The binder covered a surface of putative enoyl-CoA hydratase 1, from Gammaproteobacteria, where a largely hydrophobic group of helices lay beside an exposed β-strand, with loops and charged side chains around the rim. The starting design, a minibinder of 69 residues, met this surface with two helices, a loop and a strand of its own.

Target sequence: MTQPETEAQPRQALQKMQEEFVLTQEDFNRFARLSGDHNPIHVDPEYAASTRFGATVSHGMLLFTVLRGMIEAHYPGARLQTQNLKFPAPTFTDQPIRVTLLVEAEQPGRVELVTQITQQERLCLDGRCCVALAEELPR

Starting binder sequence: SALRRFLRALFRHARPYLGSTVSIRFEGNRIEATRTRPGDKEPKLLVINVSPAIVKKVDDEFIRFFFDQ

The two are predicted to dock like this:
């Protein structure tokens, strides 16, 4: 009689959050106004059409704001402690991006997440964060 | 405003090329951002020393931007 390997009960393997969003040129333009970064590769479709990208591409930190908003939606009131980001591929307007938060570790008062954004199966953002969870307040 | 100035400094510093790595650390009285672009020999560091309330407000601006659409 073989005893099967007991499957670990990893909370991490079951804790994955995914959402899809669509960014528009107006979203790129809004972020340019917030950030002060008006590089035409982000905000001028005619200019961008002449580049190797063929269309406007997102600011990397716009993608970070999407991650941060999704973290807030899933962990209301949490404070971001650290974030690492890599940007392997550009992100375009008007096609779905898929944002994935994968829980890698939980401790009292903090969570560590793998954070990724894909578009058309290209990895546009790859990173990891640590957030401090909000304290419960009496009602 | 001072908050806008801090945000823009952070966003300018963290402006990535493709293949860049950016790390941001929020500590009680400062924000640290480290950037490494392809070909850099050393990471580039930005430190913003501010009160804990302003550190929180900078983080809050990312959230507000997302939800304000």
């Amino acid at each position: 009689m073989t005893q099967p390997e007991t499957e670990a009960q990893p909370r991490q393997a079951l804790q994955k959050m995914q959402e899809e969003f669509v960014l528009t040129q107006e979203d790129f333009n809004r972020f340019a106004r917030l950030s002060g970064d008006h590089n035409p590769i982000h905000v001028d479709p005619e200019y961008a059409a002449s580049t190797r990208f063929g269309a406007t591409v997102s600011h990397g930190m716009l993608l970070f704001t999407v991650l941060r908003g999704m973290i807030e939606a899933h962990y209301p009131g949490a404070r971001l402690q650290t974030q690492n980001l890599k940007f392997p591929a550009p992100t375009f307007t008007d096609q779905p991006i898929r944002v994935t938060l994968l829980v890698e570790a939980e401790q009292p008062g903090r969570v560590e997440l793998v954070t990724q954004i894909t578009q058309q199966e290209r990895l546009c953002l790859d990173g990891r964060c640590c957030v401090a969870l909000a304290e419960e307040l009496p009602r | 405003s001072a908050l806008r100035r801090f945000l823009r400094a952070l966003f300018r510093h963290a402006r990535p090329y493709l293949g860049s790595t950016v790390s941001i650390r929020f500590e009680g009285n400062r924000i640290e951002a480290t950037r490494t672009r392809p070909g850099d020999k050393e990471p580039k560091l930005l430190v913003i020393n501010v009160s804990p309330a302003i550190v929180k407000k900078v983080d809050d601006e990312f959230i507000r931007f997302f939800f304000d659409q």

All structures and binding effects described here were computed, and none was measured. Each variant was made from the best design so far, called the reference, and compared with it.

## Variant 1: Ile63Glu

In the computational screen, Ile63Glu was predicted to weaken binding greatly. Ile63, in the binder's second helix, had rested against the target's Arg68 and Glu72. Glutamate kept only the Glu72 contact, bringing two negative charges together, and their repulsion probably contributed to the loss. The binder's Arg8 and Asp59 also lost hydrogen bonds to the target backbone.

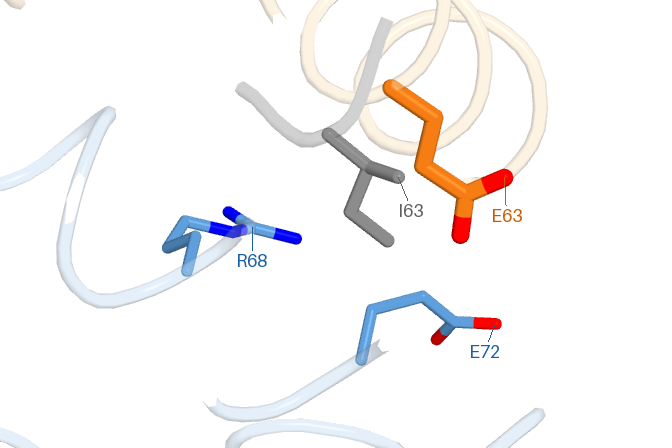
Ile63Glu near target Arg68 and Glu72, with the old side chain in gray, the new one in orange and target residues in blue. These views use one predicted model apiece and draw its polar contacts as dashes; the text follows the consensus of the predictions, so the two can differ.

## Variant 2: Phe62Gln

Swapping in Phe62Gln gave a much weaker predicted binder. The phenylalanine, also in the second helix, had lain against target Phe64 and Arg68. Glutamine gave up both contacts for a hydrogen bond to target Thr65, which apparently could not repay the loss of a broad nonpolar surface.

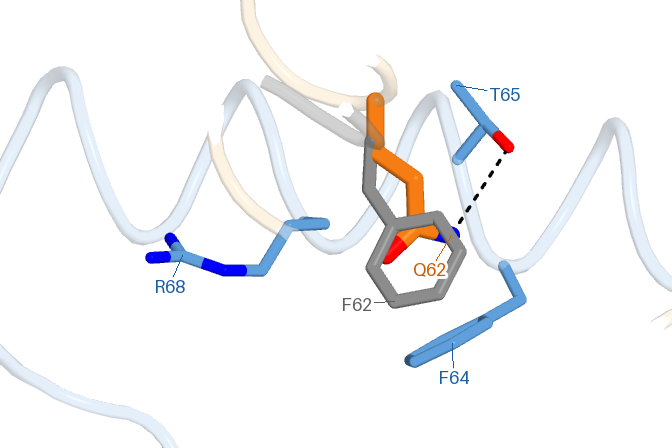
Phe62Gln with target Phe64, Thr65 and Arg68.

## Variant 3: Leu18Phe/Phe66Tyr

The Leu18Phe/Phe66Tyr variant's modelled grip was looser than the reference's. In the binder's loop, Phe18 kept leucine's contacts with target Pro88, Ala89 and Pro90 but lost Phe53. In the second helix, Tyr66 still met target Phe21, Val66 and Gly69 but lost Thr65. Either the added bulk or the new hydroxyl could have been responsible.

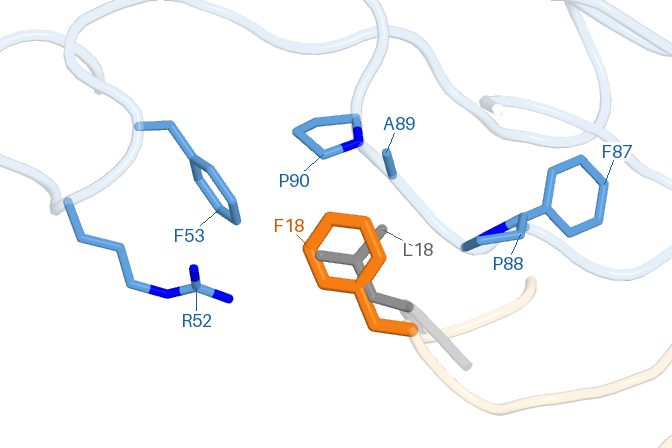
Leu18Phe with target Arg52, Phe53 and Phe87 through Pro90.

## Variant 4: Asp59Asn

The computed effect of Asp59Asn was reduced engagement of the target. Asp59, in the binder's second helix, had formed a salt bridge with target Arg68 and a hydrogen bond to the backbone of target Leu80. Asparagine, similar in size but neutral, made only a hydrogen bond to Arg68, suggesting that the charge mattered.

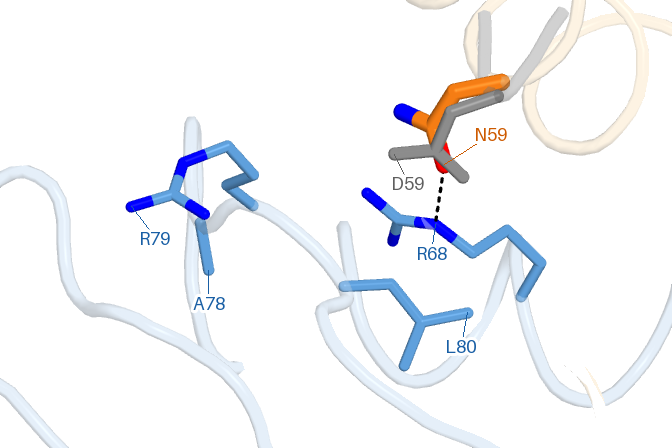
Asp59Asn with target Arg68, Ala78, Arg79 and Leu80.

## Variant 5: Asp59Leu

With Asp59Leu, predicted affinity fell sharply. Leucine touched target Leu80, but its side chain could form neither the salt bridge nor a hydrogen bond. The series suggested that target Arg68 was best served by an opposite charge, less well by a neutral polar group, and least by a hydrocarbon.

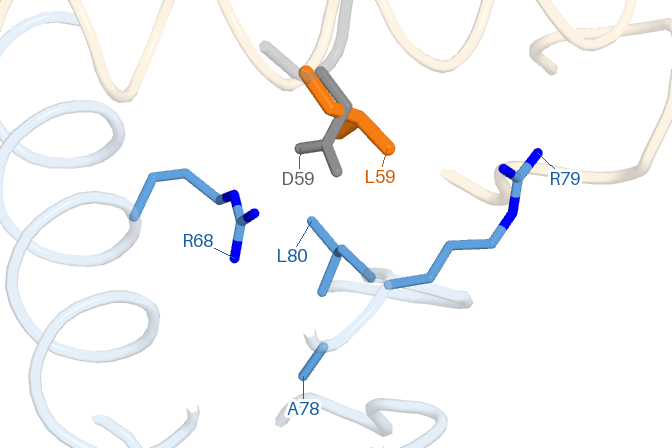
Asp59Leu with target Arg68, Ala78, Arg79 and Leu80.

## Variant 6: Phe62Tyr/Phe65Ser

Phe62Tyr/Phe65Ser was predicted to weaken binding severely. Phe65, in the binder's second helix, had nestled among target Arg30, Phe31, Leu34, Leu62 and Thr65, whereas the small serine found no lasting partner. Binder residue 62, now tyrosine, left target Phe64 and Arg68 for Leu34. With both aromatic sites disturbed, neither edit could be blamed alone.

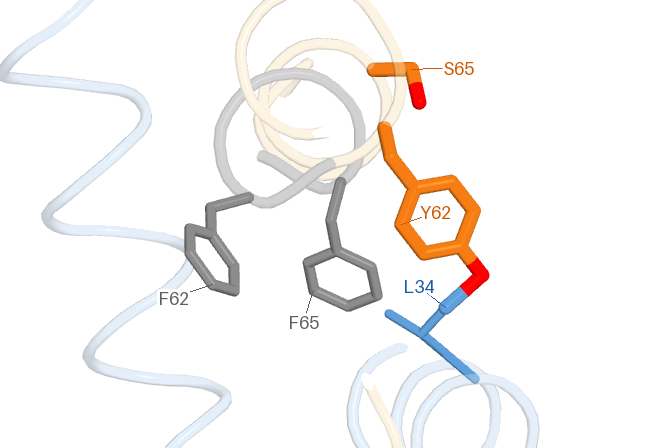
Phe62Tyr/Phe65Ser near target Leu34, with the old binder laid onto the new pose.

## Variant 7: Phe26Ile/Phe65Tyr

Introducing Phe26Ile/Phe65Tyr left the binder much weaker in the prediction. In the binder's strand, Ile26 preserved the contact with target Leu80 and the backbone hydrogen bond to target Gln81, but no longer packed against the latter. Binder Tyr65 lost target Leu62 and Thr65. Its hydroxyl may have suited that largely nonpolar site poorly, although the edit was not tested alone.

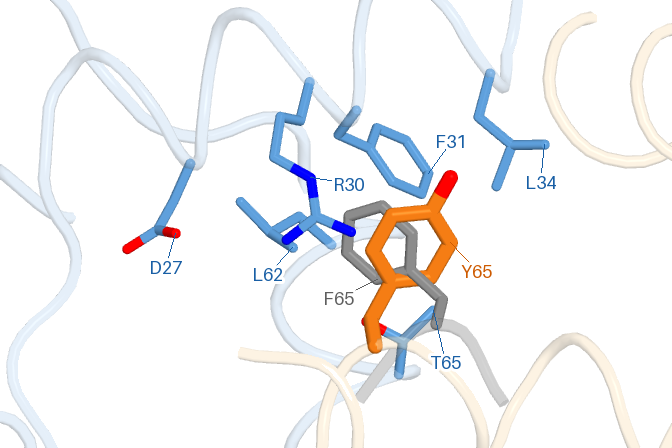
Phe65Tyr with target Asp27, Arg30, Phe31, Leu34, Leu62 and Thr65.

## Variant 8: Leu18Phe/Phe66Met

The predicted grip of Leu18Phe/Phe66Met was about as tight as before, and the edits were not kept. This time binder Phe18 retained all of leucine's partners, including target Phe53. The flexible Met66 exchanged the old ring's contacts for target Leu23, Asp27 and Leu62. Since variant 3 shared Leu18Phe, methionine appeared better tolerated than tyrosine at binder position 66.

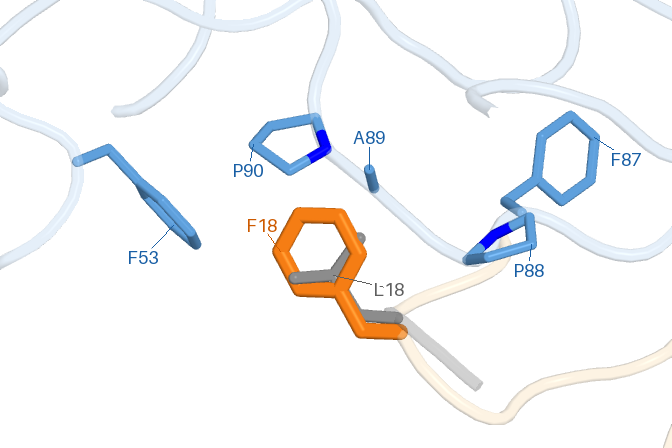
Leu18Phe with target Phe53 and Phe87 through Pro90.

## Variant 9: Ser20Val

Ser20Val reduced modelled engagement relative to the reference. Serine and valine alike, at this position in the binder's strand, only grazed target Leu85, Lys86 and Phe87. Valine generally suits strands, and the contacts did not explain the loss.

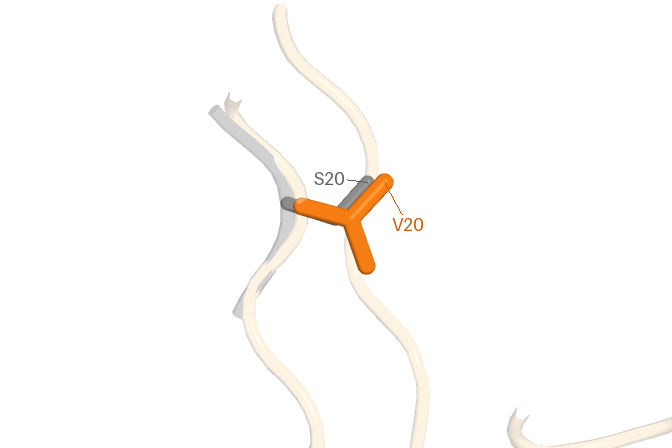
Ser20Val, with no target residue close enough to be drawn.

## Variant 10: Phe11Leu/Val22Ile

With Phe11Leu/Val22Ile, predicted affinity rose, and this variant replaced the starting design as the reference. In the binder's first helix, Leu11 kept target Phe31, Ser35 and Met61 but released Leu34, which binder Leu7 picked up. In the strand, Ile22 maintained the backbone hydrogen bond with target Leu85. The smaller leucine may have let the helix settle differently, or isoleucine may have supported the strand better, but their contributions were not separated.

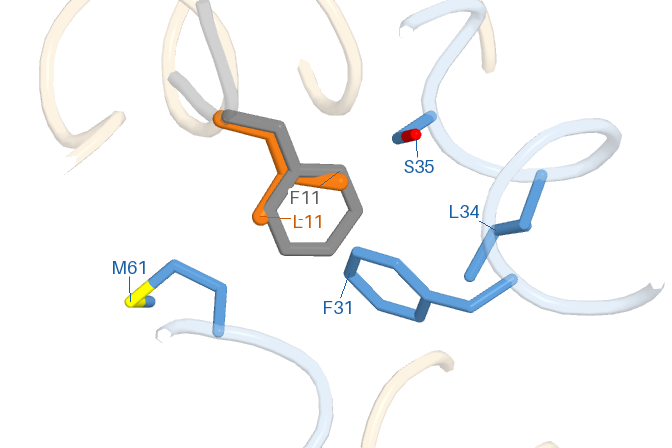
Phe11Leu with target Phe31, Leu34, Ser35 and Met61.

## Variant 11: Phe62Asn

The screen predicted that Phe62Asn would weaken binding greatly. The short, polar asparagine scarcely reached target Phe64, Thr65 and Arg68, and the binder's first helix also lost contacts at Arg8 and Ala14. As with glutamine earlier, an amide seemed unable to fill the space that the ring had occupied against Phe64 and Arg68.

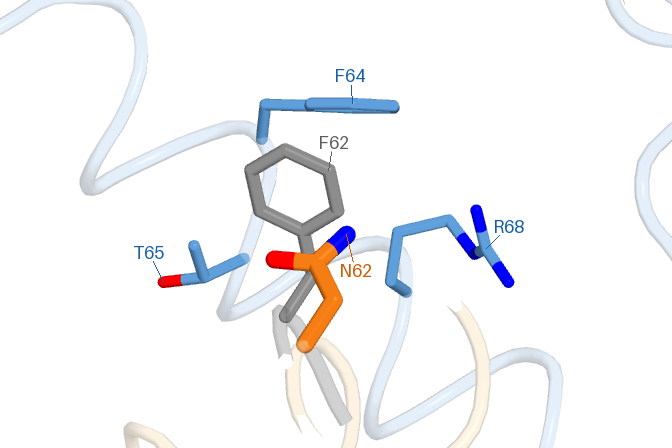
Phe62Asn with target Phe64, Thr65 and Arg68.

## Variant 12: Arg15Tyr

Swapping in Arg15Tyr gave a design predicted to bind much like the reference, which stayed in place. This binder loop position traded a salt bridge with target Asp37 for packing against target Asn39 and Ile41. Nearby, binder Leu7 gained contacts as Leu11 and Ala14 lost them, so the changes may have roughly cancelled.

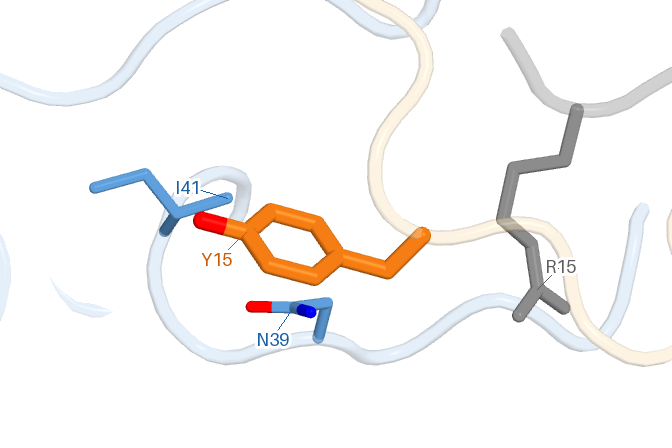
Arg15Tyr near target Asn39 and Ile41, with the old binder laid onto the new pose.

## Variant 13: Arg8Ala/Phe26Arg

The Arg8Ala/Phe26Arg variant's computed grip was far looser than before. In the binder's first helix, alanine could not replace arginine's hydrogen bonds to the backbone of target Arg33 and Leu34. In the strand, Arg26 stayed paired with target Gln81, but lost Leu80 and brought a positive charge close to target Arg79. Both edits were plausible causes.

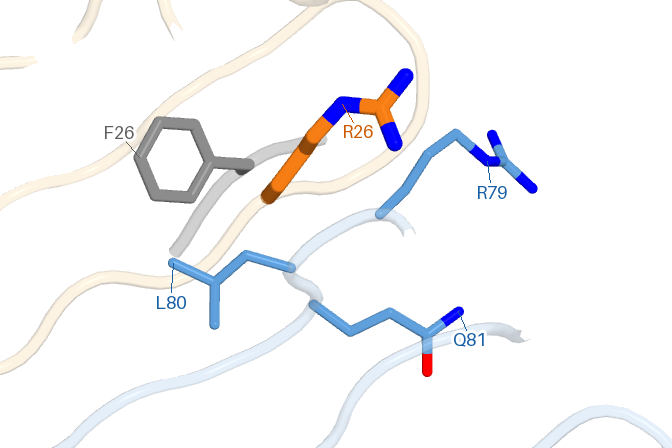
Phe26Arg with target Arg79, Leu80 and Gln81.

## Variant 14: Arg4Tyr/Leu7Asn

The predicted effect of Arg4Tyr/Leu7Asn was a large drop in engagement. In the binder's first helix, Arg4 had hardly met the target, whereas Tyr4 lay against its Ser35 and Gly36. Binder residue 7, now polar, moved from target Leu34 to Ser35, and binder Arg8 shifted its hydrogen bonding from target Arg33 and Leu34 to Gly36. The helix seemed to have been reseated less favorably despite its new contacts.

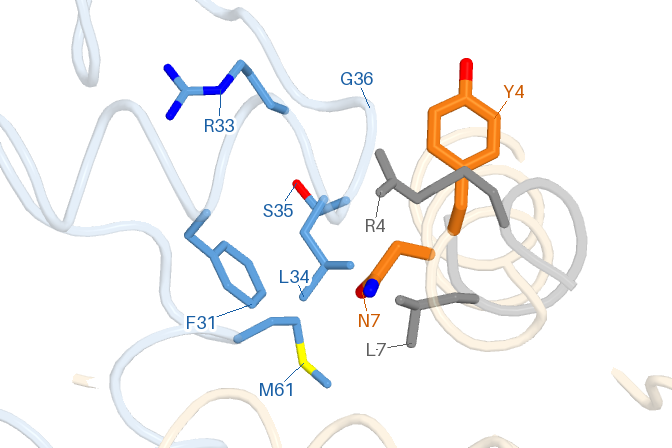
Arg4Tyr/Leu7Asn near target Phe31, Arg33 through Gly36 and Met61, with the old binder laid onto the new pose.

## Variant 15: Pro16Gly

With Pro16Gly, computed affinity rose, and the edit joined the reference. Proline, in the binder's loop, had rested on target Gly60 and Phe87, which glycine only brushed. Elsewhere, binder Leu11 gained target Leu34, binder Phe62 gained target Met61, and binder Phe66 gained target Leu23, although Phe66 and Phe67 shed other contacts. Glycine permits backbone angles that proline forbids, so a freer loop may have let both helices fit better.

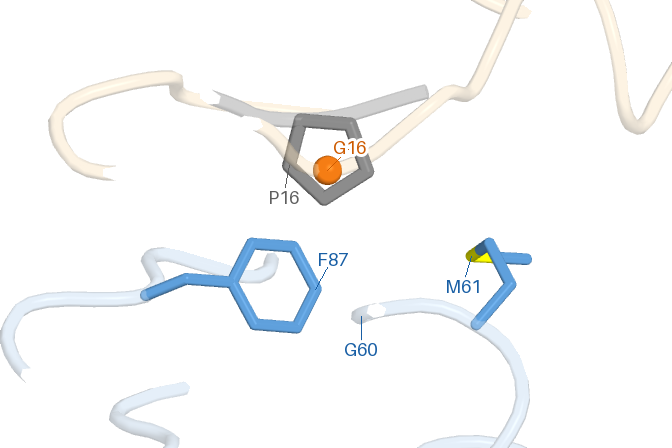
Pro16Gly with target Gly60, Met61 and Phe87.

## Variant 16: Arg8Gln

Arg8Gln was predicted to leave binding about unchanged and was not carried forward. Glutamine lost the hydrogen bond to the backbone of target Arg33, but kept the one to Leu34 and still lay against Ser35. A long, neutral hydrogen bond donor thus appeared sufficient at this position in the first helix.

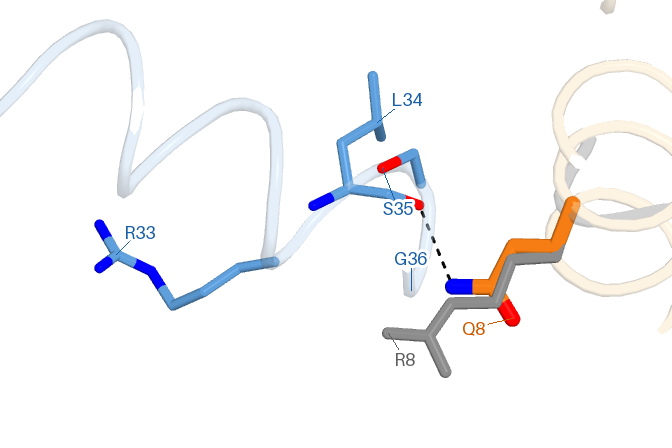
Arg8Gln with target Arg33, Leu34, Ser35 and Gly36.

## Variant 17: Arg8Thr/Arg15Tyr

Introducing Arg8Thr/Arg15Tyr produced a weaker predicted binder. Binder Thr8 still bonded to the backbone of target Leu34 but lost Arg33 and Ser35. Binder Tyr15 touched target Asp37 without the salt bridge and formed a hydrogen bond to target His42. Threonine's short reach was a possible cause, since Arg15Tyr alone had been neutral, though that was on an earlier reference.

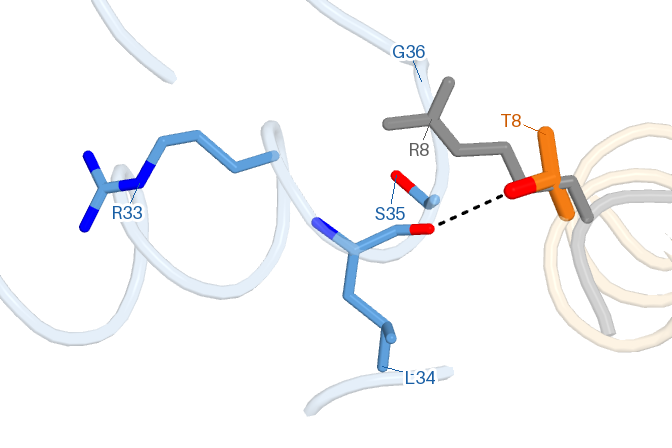
Arg8Thr with target Arg33, Leu34, Ser35 and Gly36.

## Variant 18: Phe26Trp/Phe65Glu

The modelled grip of Phe26Trp/Phe65Glu was far looser than the reference's. In the binder's strand, the larger Trp26 added contacts with target Phe64 and Thr82. In the second helix, Glu65 kept only target Leu34, losing Arg30, Phe31, Leu62 and Thr65. Placing a charge in that largely hydrophobic site was the likelier cause, but tryptophan's own effect remained unknown.

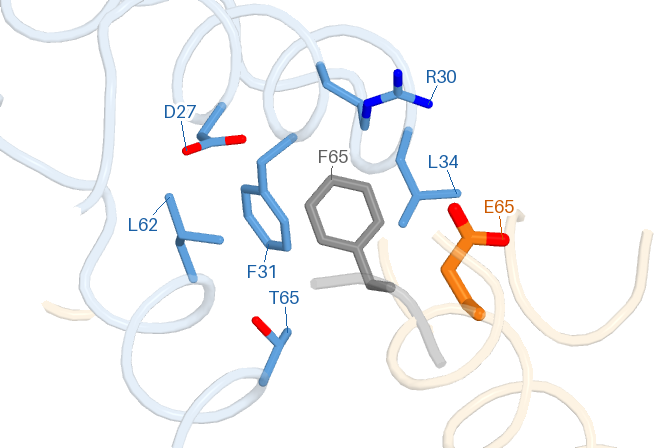
Phe65Glu with target Asp27, Arg30, Phe31, Leu34, Leu62 and Thr65.

## The resulting design

The best design overall was variant 15, carrying Phe11Leu/Pro16Gly/Val22Ile. It was predicted to bind far better than the starting design, and its interface was modelled with confidence.

Final binder sequence: SALRRFLRALLRHARGYLGSTISIRFEGNRIEATRTRPGDKEPKLLVINVSPAIVKKVDDEFIRFFFDQ

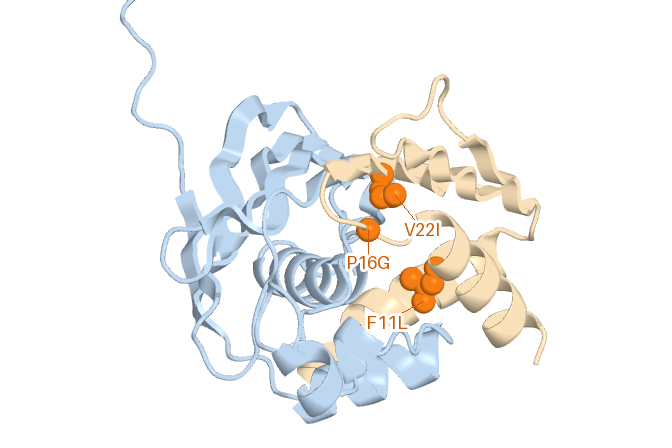
The whole final complex, with the target in pale blue, the binder in pale orange and the side chains that differ from the start as orange spheres.

The predictions favored a second helix that presented hydrophobic side chains to the target's helices. Binder Phe62 lay against target Met61, Phe64 and Arg68, and binder Phe65 occupied the site around target Phe31, Leu34 and Leu62. Every variant that replaced either ring fared far worse, although position 65 was never edited alone. Beside them, the preferred binder residues were a negative Asp59 facing target Arg68 and a nonpolar Ile63 next to target Glu72.

The binder's strand paired with the target's through the backbones of binder Gly19, Ile22, Ile24 and Phe26, with the last ring covering target Leu80. In the first helix and loop, the predictions favored a long hydrogen bond donor at position 8, leucine at 11 (together with isoleucine at 22), and glycine over proline at 16. They tolerated tyrosine at 15 on its own, and phenylalanine at 18 alongside methionine at 66.

Overall, the predictions favored keeping the aromatic anchors and the salt bridge to target Arg68 while adjusting the fit around them. They argued against polar replacements for those anchors, valine at binder position 20, a negative charge beside target Glu72 and, less certainly, a positive charge beside target Arg79.